Target, Phage-Barnase-EndoU-ColicinE5/D-RelE like nuclease 2 domain-containing protein: MDTVISVDGVPIRLTEERWFHIVENLDDMAGHYDDVLETVADPDLVLPGYRGSLIAVRNYGRKRYLFAIYRQVSCDDGFVITAYFDSKINRKRAIWKKT

Starting nanobody, numbered sequentially along its chain: DVQLVESGGGLVQAGGSLRVSCAASGRTSSVRAMGWFRQAPGKEREFVAAIYWAGGLTYYADSVKGRFTISRDSAKNTVYLQMNSLKPEDTAVYYCAATSATRVSRIGKVDSYGYWGQGTQVTVSS

The predicted pose of the binder on its target:
Amino acid sequence: MDTVISVDGVPIRLTEERWFHIVENLDDMAGHYDDVLETVADPDLVLPGYRGSLIAVRNYGRKRYLFAIYRQVSCDDGFVITAYFDSKINRKRAIWKKT
Amino acid sequence: DVQLVESGGGLVQAGGSLRVSCAASGRTSSVRAMGWFRQAPGKEREFVAAIYWAGGLTYYADSVKGRFTISRDSAKNTVYLQMNSLKPEDTAVYYCAATSATRVSRIGKVDSYGYWGQGTQVTVSS
């Protein structure tokens, strides 16, 4: 299990259970564990997600964006829910952007 | 490149207090955390304290908890270390350092810090 700090200053955990779930359901995510952590810690932008979750997005080139969905449970705790690659991004919904 | 400049070191009596500062300049946008390390003669450089730029979470070595406080002024890109109840064992060169490392488990690891100041001497007399 590894922890990174979100753009809001909240520690976000990527648990072994969540990582196994991601790779089991999305086989193209294998090998990108560190990329998920980096996306949460240093995104290009953050979007609002479903039911109060947050989506950190980072450009990995060739129109591949890594989307890391996470939840901030409190100011002292949060966790990664899931992650995936996609080629399309709705920048207009961003609630935070890297300057 | 990131430049780090420490100030505020000096000589202080045991039980006294001292505040050291570190100003960061240059390409600071990649810096995720800044911290303090110290090195006494004949010893390895050791972690003292660190603070994250986002949210201001702080981490301390056990040997300084309750006596030292790290803080920052984001408007000035400056980090402070307030050192209270100083002991002769705190005598060292204090180095400011900055890291772009993402993992919290790396915050106390010397090799995770890519930028260093020149150091400022703190001497605690008995």

All structures and binding outcomes here are computed predictions, not measurements.

## Variant 1: V104F

Binder Val104, in CDR3, forms a backbone-to-backbone hydrogen bond with target Thr3 and rests against target Thr3, Val4 and Ile5. Does V104F bind more tightly than the parent sequence, here the starting nanobody?

No, it is predicted to bind far less tightly, and no reliable bound arrangement emerges. The aromatic ring is probably too bulky to fit beside this target strand.

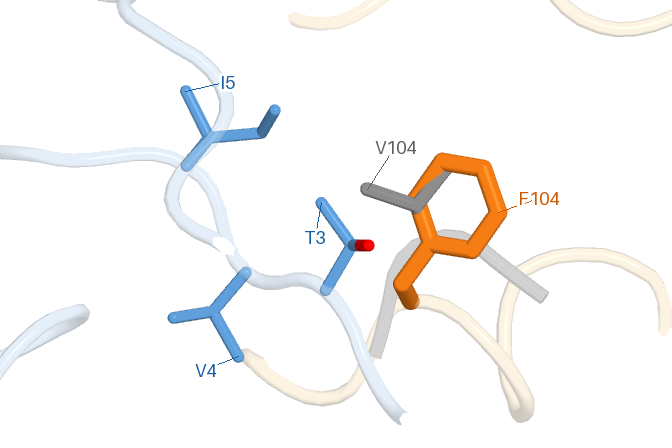
V104F beside target Thr3, Val4 and Ile5, with the old side chain gray, the new one orange and target residues blue. Each close-up shows one of several predicted models, with close polar atoms joined by dashes; the description keeps to bonds found in a majority of the models.

## Variant 2: V104L

Does V104L, at the same binder valine beside target Thr3, Val4 and Ile5, improve, impair or maintain binding?

It likely impairs binding, according to the prediction. Leucine keeps the backbone hydrogen bond and its contact with target Thr3, but loses Val4 and Ile5. It is longer than valine and branches farther from the backbone, so its shape may suit the strand less well.

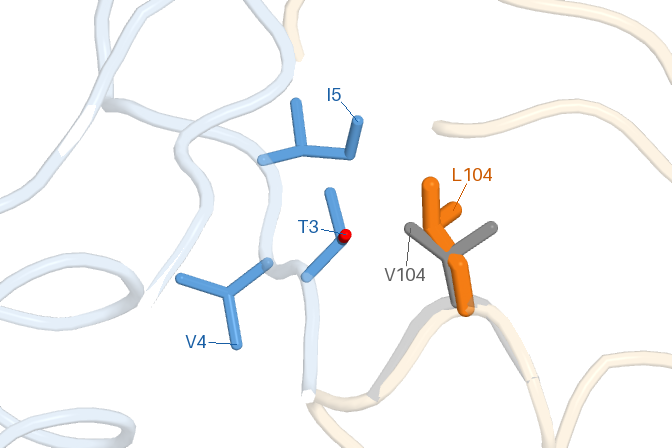
V104L with target Thr3, Val4 and Ile5.

## Variant 3: G55L

Binder Gly55, in CDR2, only brushes target Asp8 and Gly9. Is binding enhanced by G55L?

No, predicted binding is greatly diminished, and the binder cannot be placed with confidence. Glycine may be needed because there is little room here, or because the loop takes a shape that other residues resist.

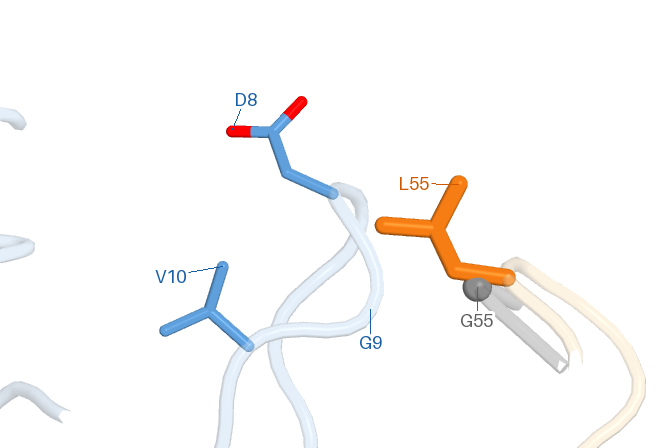
G55L laid onto the parent's pose, near target Asp8, Gly9 and Val10.

## Variant 4: A54G

Binder Ala54 lightly touches target Ile5, Ser6, Val7 and Gly9. Does A54G bind more tightly than the parent sequence?

No, modelled binding is weaker. Glycine grazes only target Ile5 and Gly9, and binder Arg32 loses its packing against target Asp42. The alanine methyl group may fill a small space or steady CDR2. The starting nanobody remains the parent.

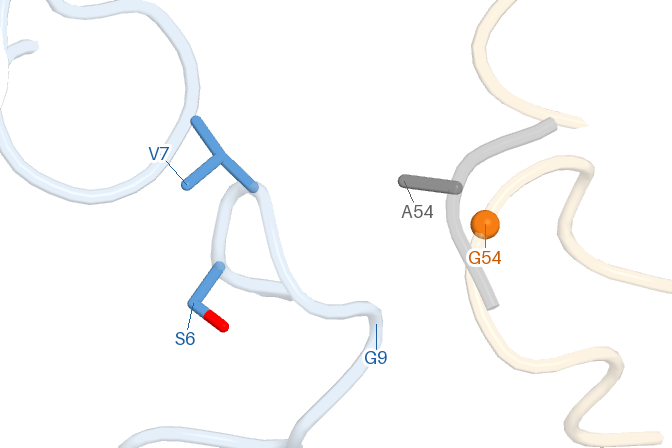
A54G near target Ser6, Val7 and Gly9.

## Variant 5: R32K+S105R

Binder Arg32, in CDR1, lies against target Asp42 in a salt bridge, while binder Ser105 hardly reaches target Asp2. Does R32K+S105R improve, impair or maintain binding?

It is predicted to improve binding and becomes the parent sequence. Lys32 keeps the contacts with target Asp42, and Arg105 meets target Asp2 in a new salt bridge. Target Glu38 also gains a hydrogen bond from binder Thr102 and a salt bridge from binder Arg103. Added positive charge plausibly suits this acidic surface, though neither mutation can be credited alone.

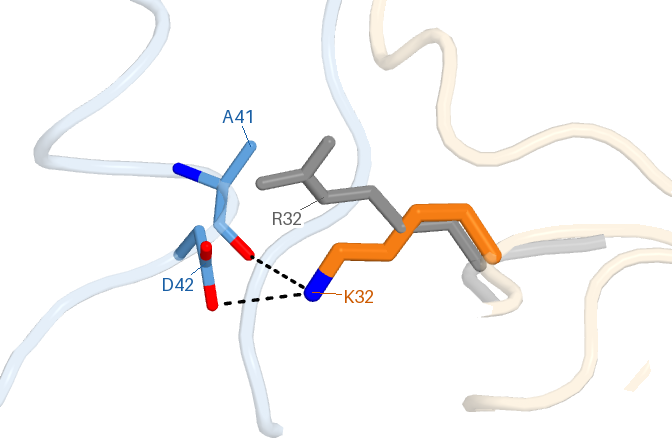
R32K beside target Ala41 and Asp42.

## Variant 6: V31I+A54G

Binder Val31 has no stable contact with the target, and binder Ala54 skims target Ile5, Ser6, Val7 and Gly9. Is binding enhanced by V31I+A54G?

No, computed binding is diminished. Ile31 also finds no lasting partner, and Gly54 loses touch with target Ser6 and Val7. This agrees with the result for A54G alone, although V31I may contribute.

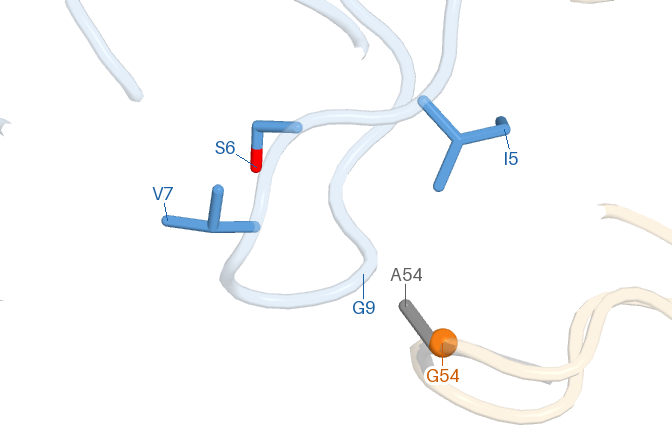
A54G with target Ile5, Ser6, Val7 and Gly9.

## Variant 7: T102P

Binder Thr102 sits against Glu38 and Ala41 on a target helix and hydrogen-bonds to that glutamate. Does T102P bind more tightly than the parent sequence?

No, it is expected to bind less tightly. Proline only grazes target Val4. Binder Ala101 gains contact with target Glu38, but binder Arg103 loses its salt bridge to it. In this parent, proline seems to give up a hydrogen bond without enough packing in return.

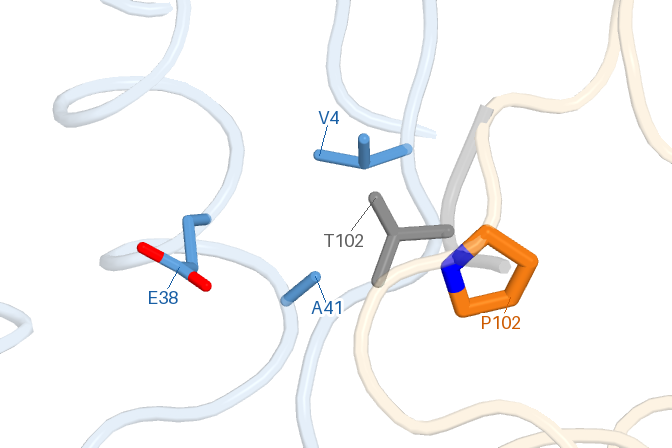
T102P near target Val4, Glu38 and Ala41.

## Variant 8: V104I

In the current parent, binder Val104 contacts target Thr3 and Ile5 and retains its backbone hydrogen bond. Does V104I improve, impair or maintain binding?

It is predicted to impair binding severely. Isoleucine keeps the same contacts, while the salt bridge from binder Arg103 to target Glu38 disappears. The contacts do not readily explain so large a drop, but the position may leave little room for anything bigger than valine.

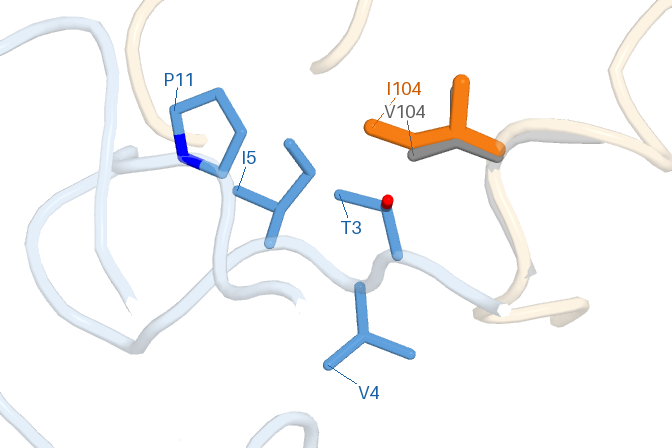
V104I with target Thr3, Val4, Ile5 and Pro11.

## Variant 9: K32L

Binder Lys32 leans on target Asp42 and forms a salt bridge with it. Is binding enhanced by K32L?

Yes, predicted binding is enhanced, and K32L joins S105R in the parent sequence. Leucine still contacts target Asp42, without the charge pair, and binder Ala54 now settles against target Val7. Target Glu38 loses its hydrogen bond with binder Thr102 and its salt bridge with binder Arg103. Better packing may outweigh these polar links, which must compete with water.

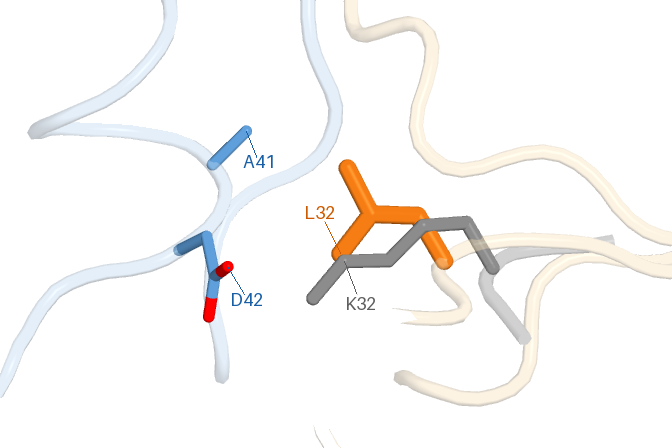
K32L beside target Ala41 and Asp42.

## Variant 10: G55A

Binder Gly55 now makes only faint contact with target Gly9. Does G55A bind more tightly than the parent sequence?

No, modelled binding is far weaker. Alanine meets target Asp8, and binder Ser29 gains a backbone hydrogen bond to target Lys98. However, binder Ala54 and Leu57 lose their packing against target Val7 and Pro11, respectively. Even a methyl group appears to unseat CDR2, in keeping with G55L.

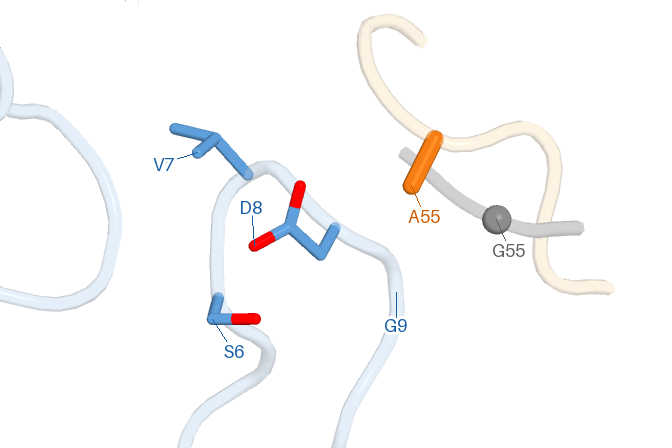
G55A near target Ser6, Val7, Asp8 and Gly9.

## Variant 11: T102P

With Leu32 in the binder, Thr102 still rests on target Glu38 and Ala41 but makes no hydrogen bond to them. Does T102P improve, impair or maintain binding here?

It improves predicted binding and is carried into the parent sequence. Proline nestles among target Val4, Leu37 and Glu38. Binder Ser30 gains hydrogen bonds to target Asp42 and Lys98, and binder Leu32 reaches target Ala41.

This variant differs from variant 7 only at binder position 32, so that residue changes the effect of T102P. Probably there is now no hydrogen bond to sacrifice, and the ring can seat against nonpolar side chains.

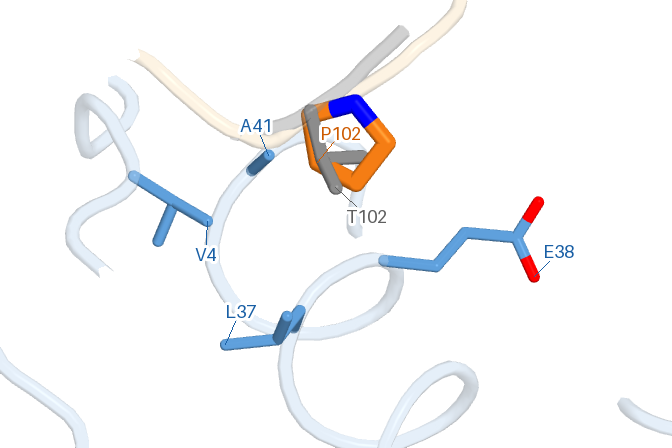
T102P with target Val4, Leu37, Glu38 and Ala41.

## Variant 12: S30G+G55A

Binder Ser30 hydrogen-bonds to target Asp42 and Lys98, while binder Gly55 brushes target Gly9. Is binding enhanced by S30G+G55A?

No, computed binding is sharply diminished, with no dependable model of the complex. S30G removes a hydrogen-bonding hydroxyl, but G55A is already very costly alone in variant 10, so the share due to S30G is unknown.

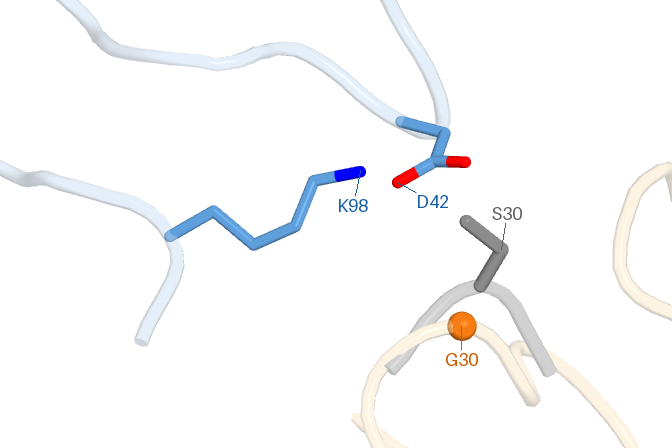
S30G laid onto the parent's pose, near target Asp42 and Lys98.

## Variant 13: P102H

Binder Pro102 fits against target Val4, Leu37 and Glu38. Does P102H bind more tightly than the parent sequence?

No, it is predicted to bind much less tightly. Histidine contacts only target Ala41. Binder Ser30 loses its hydrogen bonds, and binder Leu32 loses target Ala41. The larger ring probably cannot occupy proline's niche and disturbs CDR1 as it shifts.

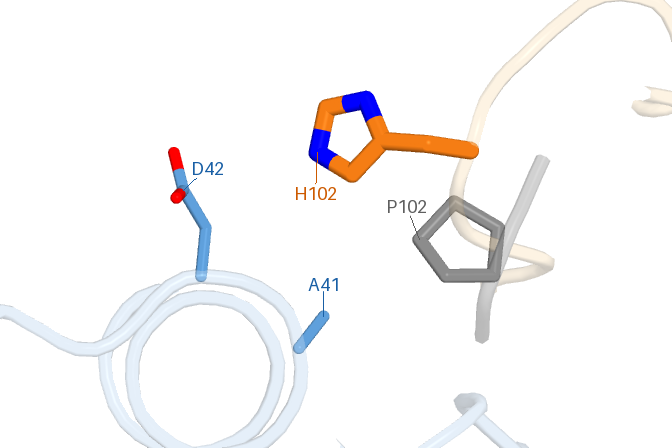
P102H near target Ala41 and Asp42, with the parent laid onto the variant's pose.

## Variant 14: L57P+R103G

Binder Leu57 rests on target Pro11. Binder Arg103 lies along target Asp2 and Leu37, forming salt bridges with target Asp2 and Asp34. Does L57P+R103G improve, impair or maintain binding?

It is expected to impair binding greatly, and no convincing complex is found. Glycine cannot form the salt bridges, and proline may distort CDR2. Either mutation or both could be responsible.

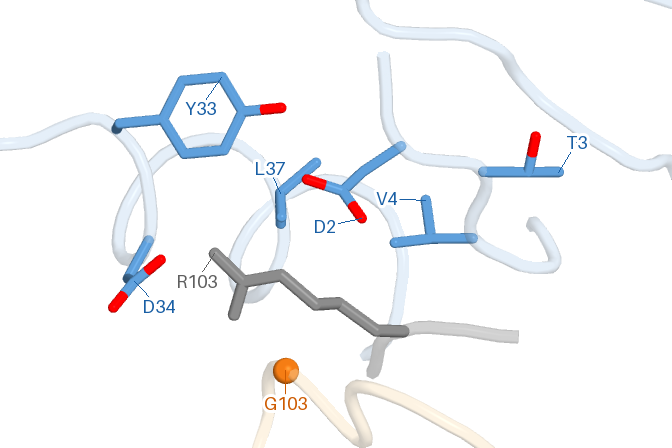
R103G laid onto the parent's pose, near target Asp2, Asp34 and Leu37.

## Variant 15: R103P

Is binding enhanced by R103P, which changes only the binder arginine that spans target Asp2 and Asp34?

No, predicted binding is greatly diminished, and the binder's placement is uncertain. Loss of the positive charge is a likely cause, though proline could also strain the backbone next to binder Val104.

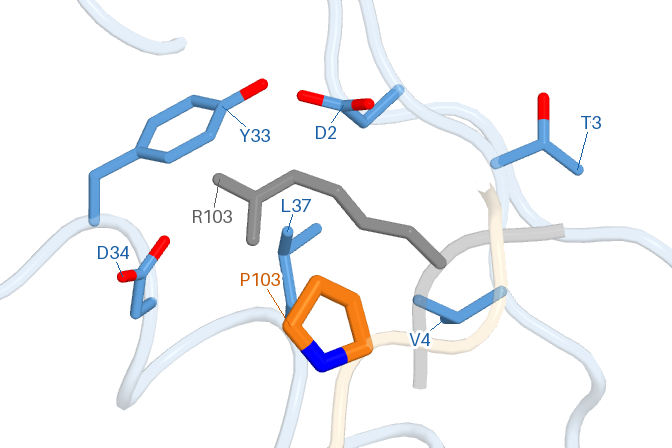
R103P laid onto the parent's pose, beside target Asp2, Asp34 and Leu37.

## Variant 16: R103S

R103S replaces the same binder arginine, the partner of target Asp2, Asp34 and Leu37, with a small polar residue. Does it bind more tightly than the parent sequence?

No, modelled binding is far weaker, again without a trustworthy arrangement. Serine lacks the unusual backbone behavior of glycine and proline, so the shared problem is probably the missing long, charged side chain.

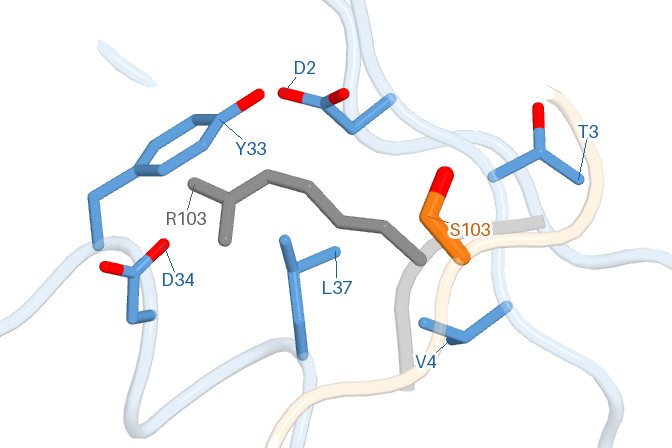
R103S with target Asp2, Asp34 and Leu37.

## Variant 17: A54V+V104M

Binder Ala54 contacts target Val7, and binder Val104 lines target Thr3, Val4 and Ile5. Does A54V+V104M improve, impair or maintain binding?

It strongly impairs computed binding. Val54 still meets target Val7. Met104 keeps the backbone hydrogen bond and its contacts with target Thr3 and Ile5 but loses Val4, and binder Leu57 comes away from target Pro11. A poor fit for methionine would match the other replacements of Val104, but A54V may also matter.

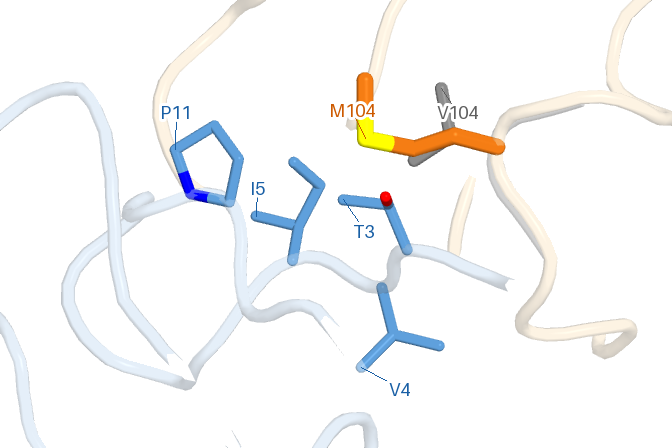
V104M beside target Thr3, Val4, Ile5 and Pro11.

## Variant 18: S29Y+P102F

Binder Ser29 just reaches target Asp42 and Lys98, while binder Pro102 sits among target Val4, Leu37 and Glu38. Is binding enhanced by S29Y+P102F?

No, predicted binding is greatly diminished. Tyr29 makes no stable contact, and Phe102 touches only target Ala41. Binder Ser30 and Leu32 suffer the same losses as with P102H. The resemblance suggests excess bulk at position 102, although the two mutations are not tested separately.

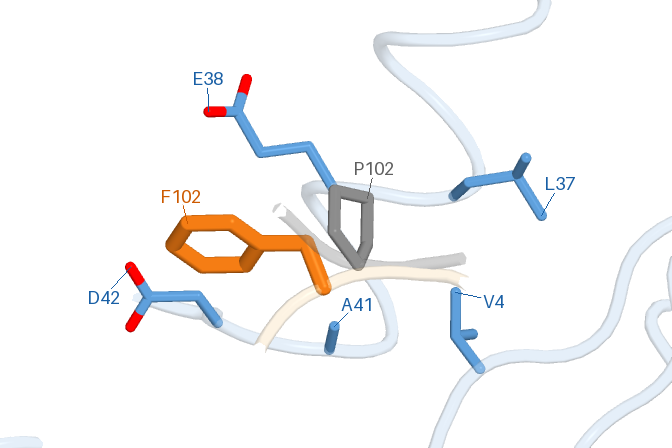
P102F with target Val4, Leu37, Glu38, Ala41 and Asp42.

## What the predictions favor

The best design is variant 11, predicted to bind far better than the starting nanobody and with a confidently modelled interface. Relative to the start, it carries R32L+T102P+S105R.

Its sequence: DVQLVESGGGLVQAGGSLRVSCAASGRTSSVLAMGWFRQAPGKEREFVAAIYWAGGLTYYADSVKGRFTISRDSAKNTVYLQMNSLKPEDTAVYYCAATSAPRVRRIGKVDSYGYWGQGTQVTVSS

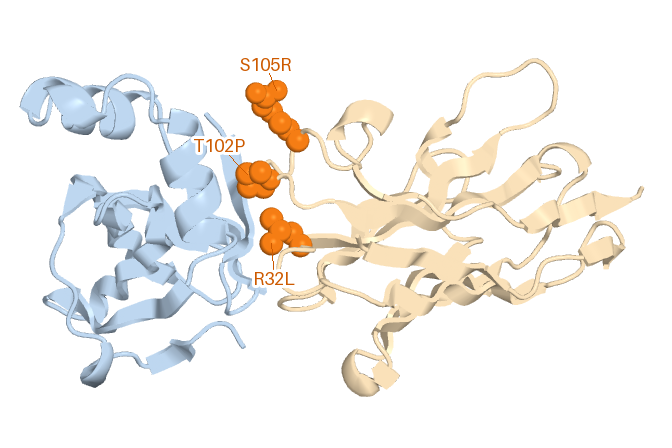
The whole final complex, with the target pale blue, the binder pale orange and side chains that differ from the start as orange spheres.

The predictions favor a CDR3 that combines compact packing with positive charge. Binder Val104 pairs its backbone with target Thr3 and outperforms every larger residue tried. Binder Arg103 bridges target Asp2 and Asp34. Binder Arg105 also pairs with target Asp2, though its benefit is seen only alongside another mutation. At binder position 102, proline suits the niche by target Val4 and Leu37 when position 32 is leucine, but not when it is lysine.

In CDR1, the favored Leu32 lies against target Ala41 and Asp42, and Ser30 hydrogen-bonds to target Asp42 and Lys98. In CDR2, the predictions prefer alanine at 54 and glycine at 55, while binder Tyr52 and Leu57 offer nonpolar surfaces to target Ile5 and Pro11.

In the binder, the predictions argue against enlarging Val104, replacing Arg103 with a small uncharged residue, placing an aromatic ring at 102, adding a side chain at 55, or trimming Ala54 to glycine.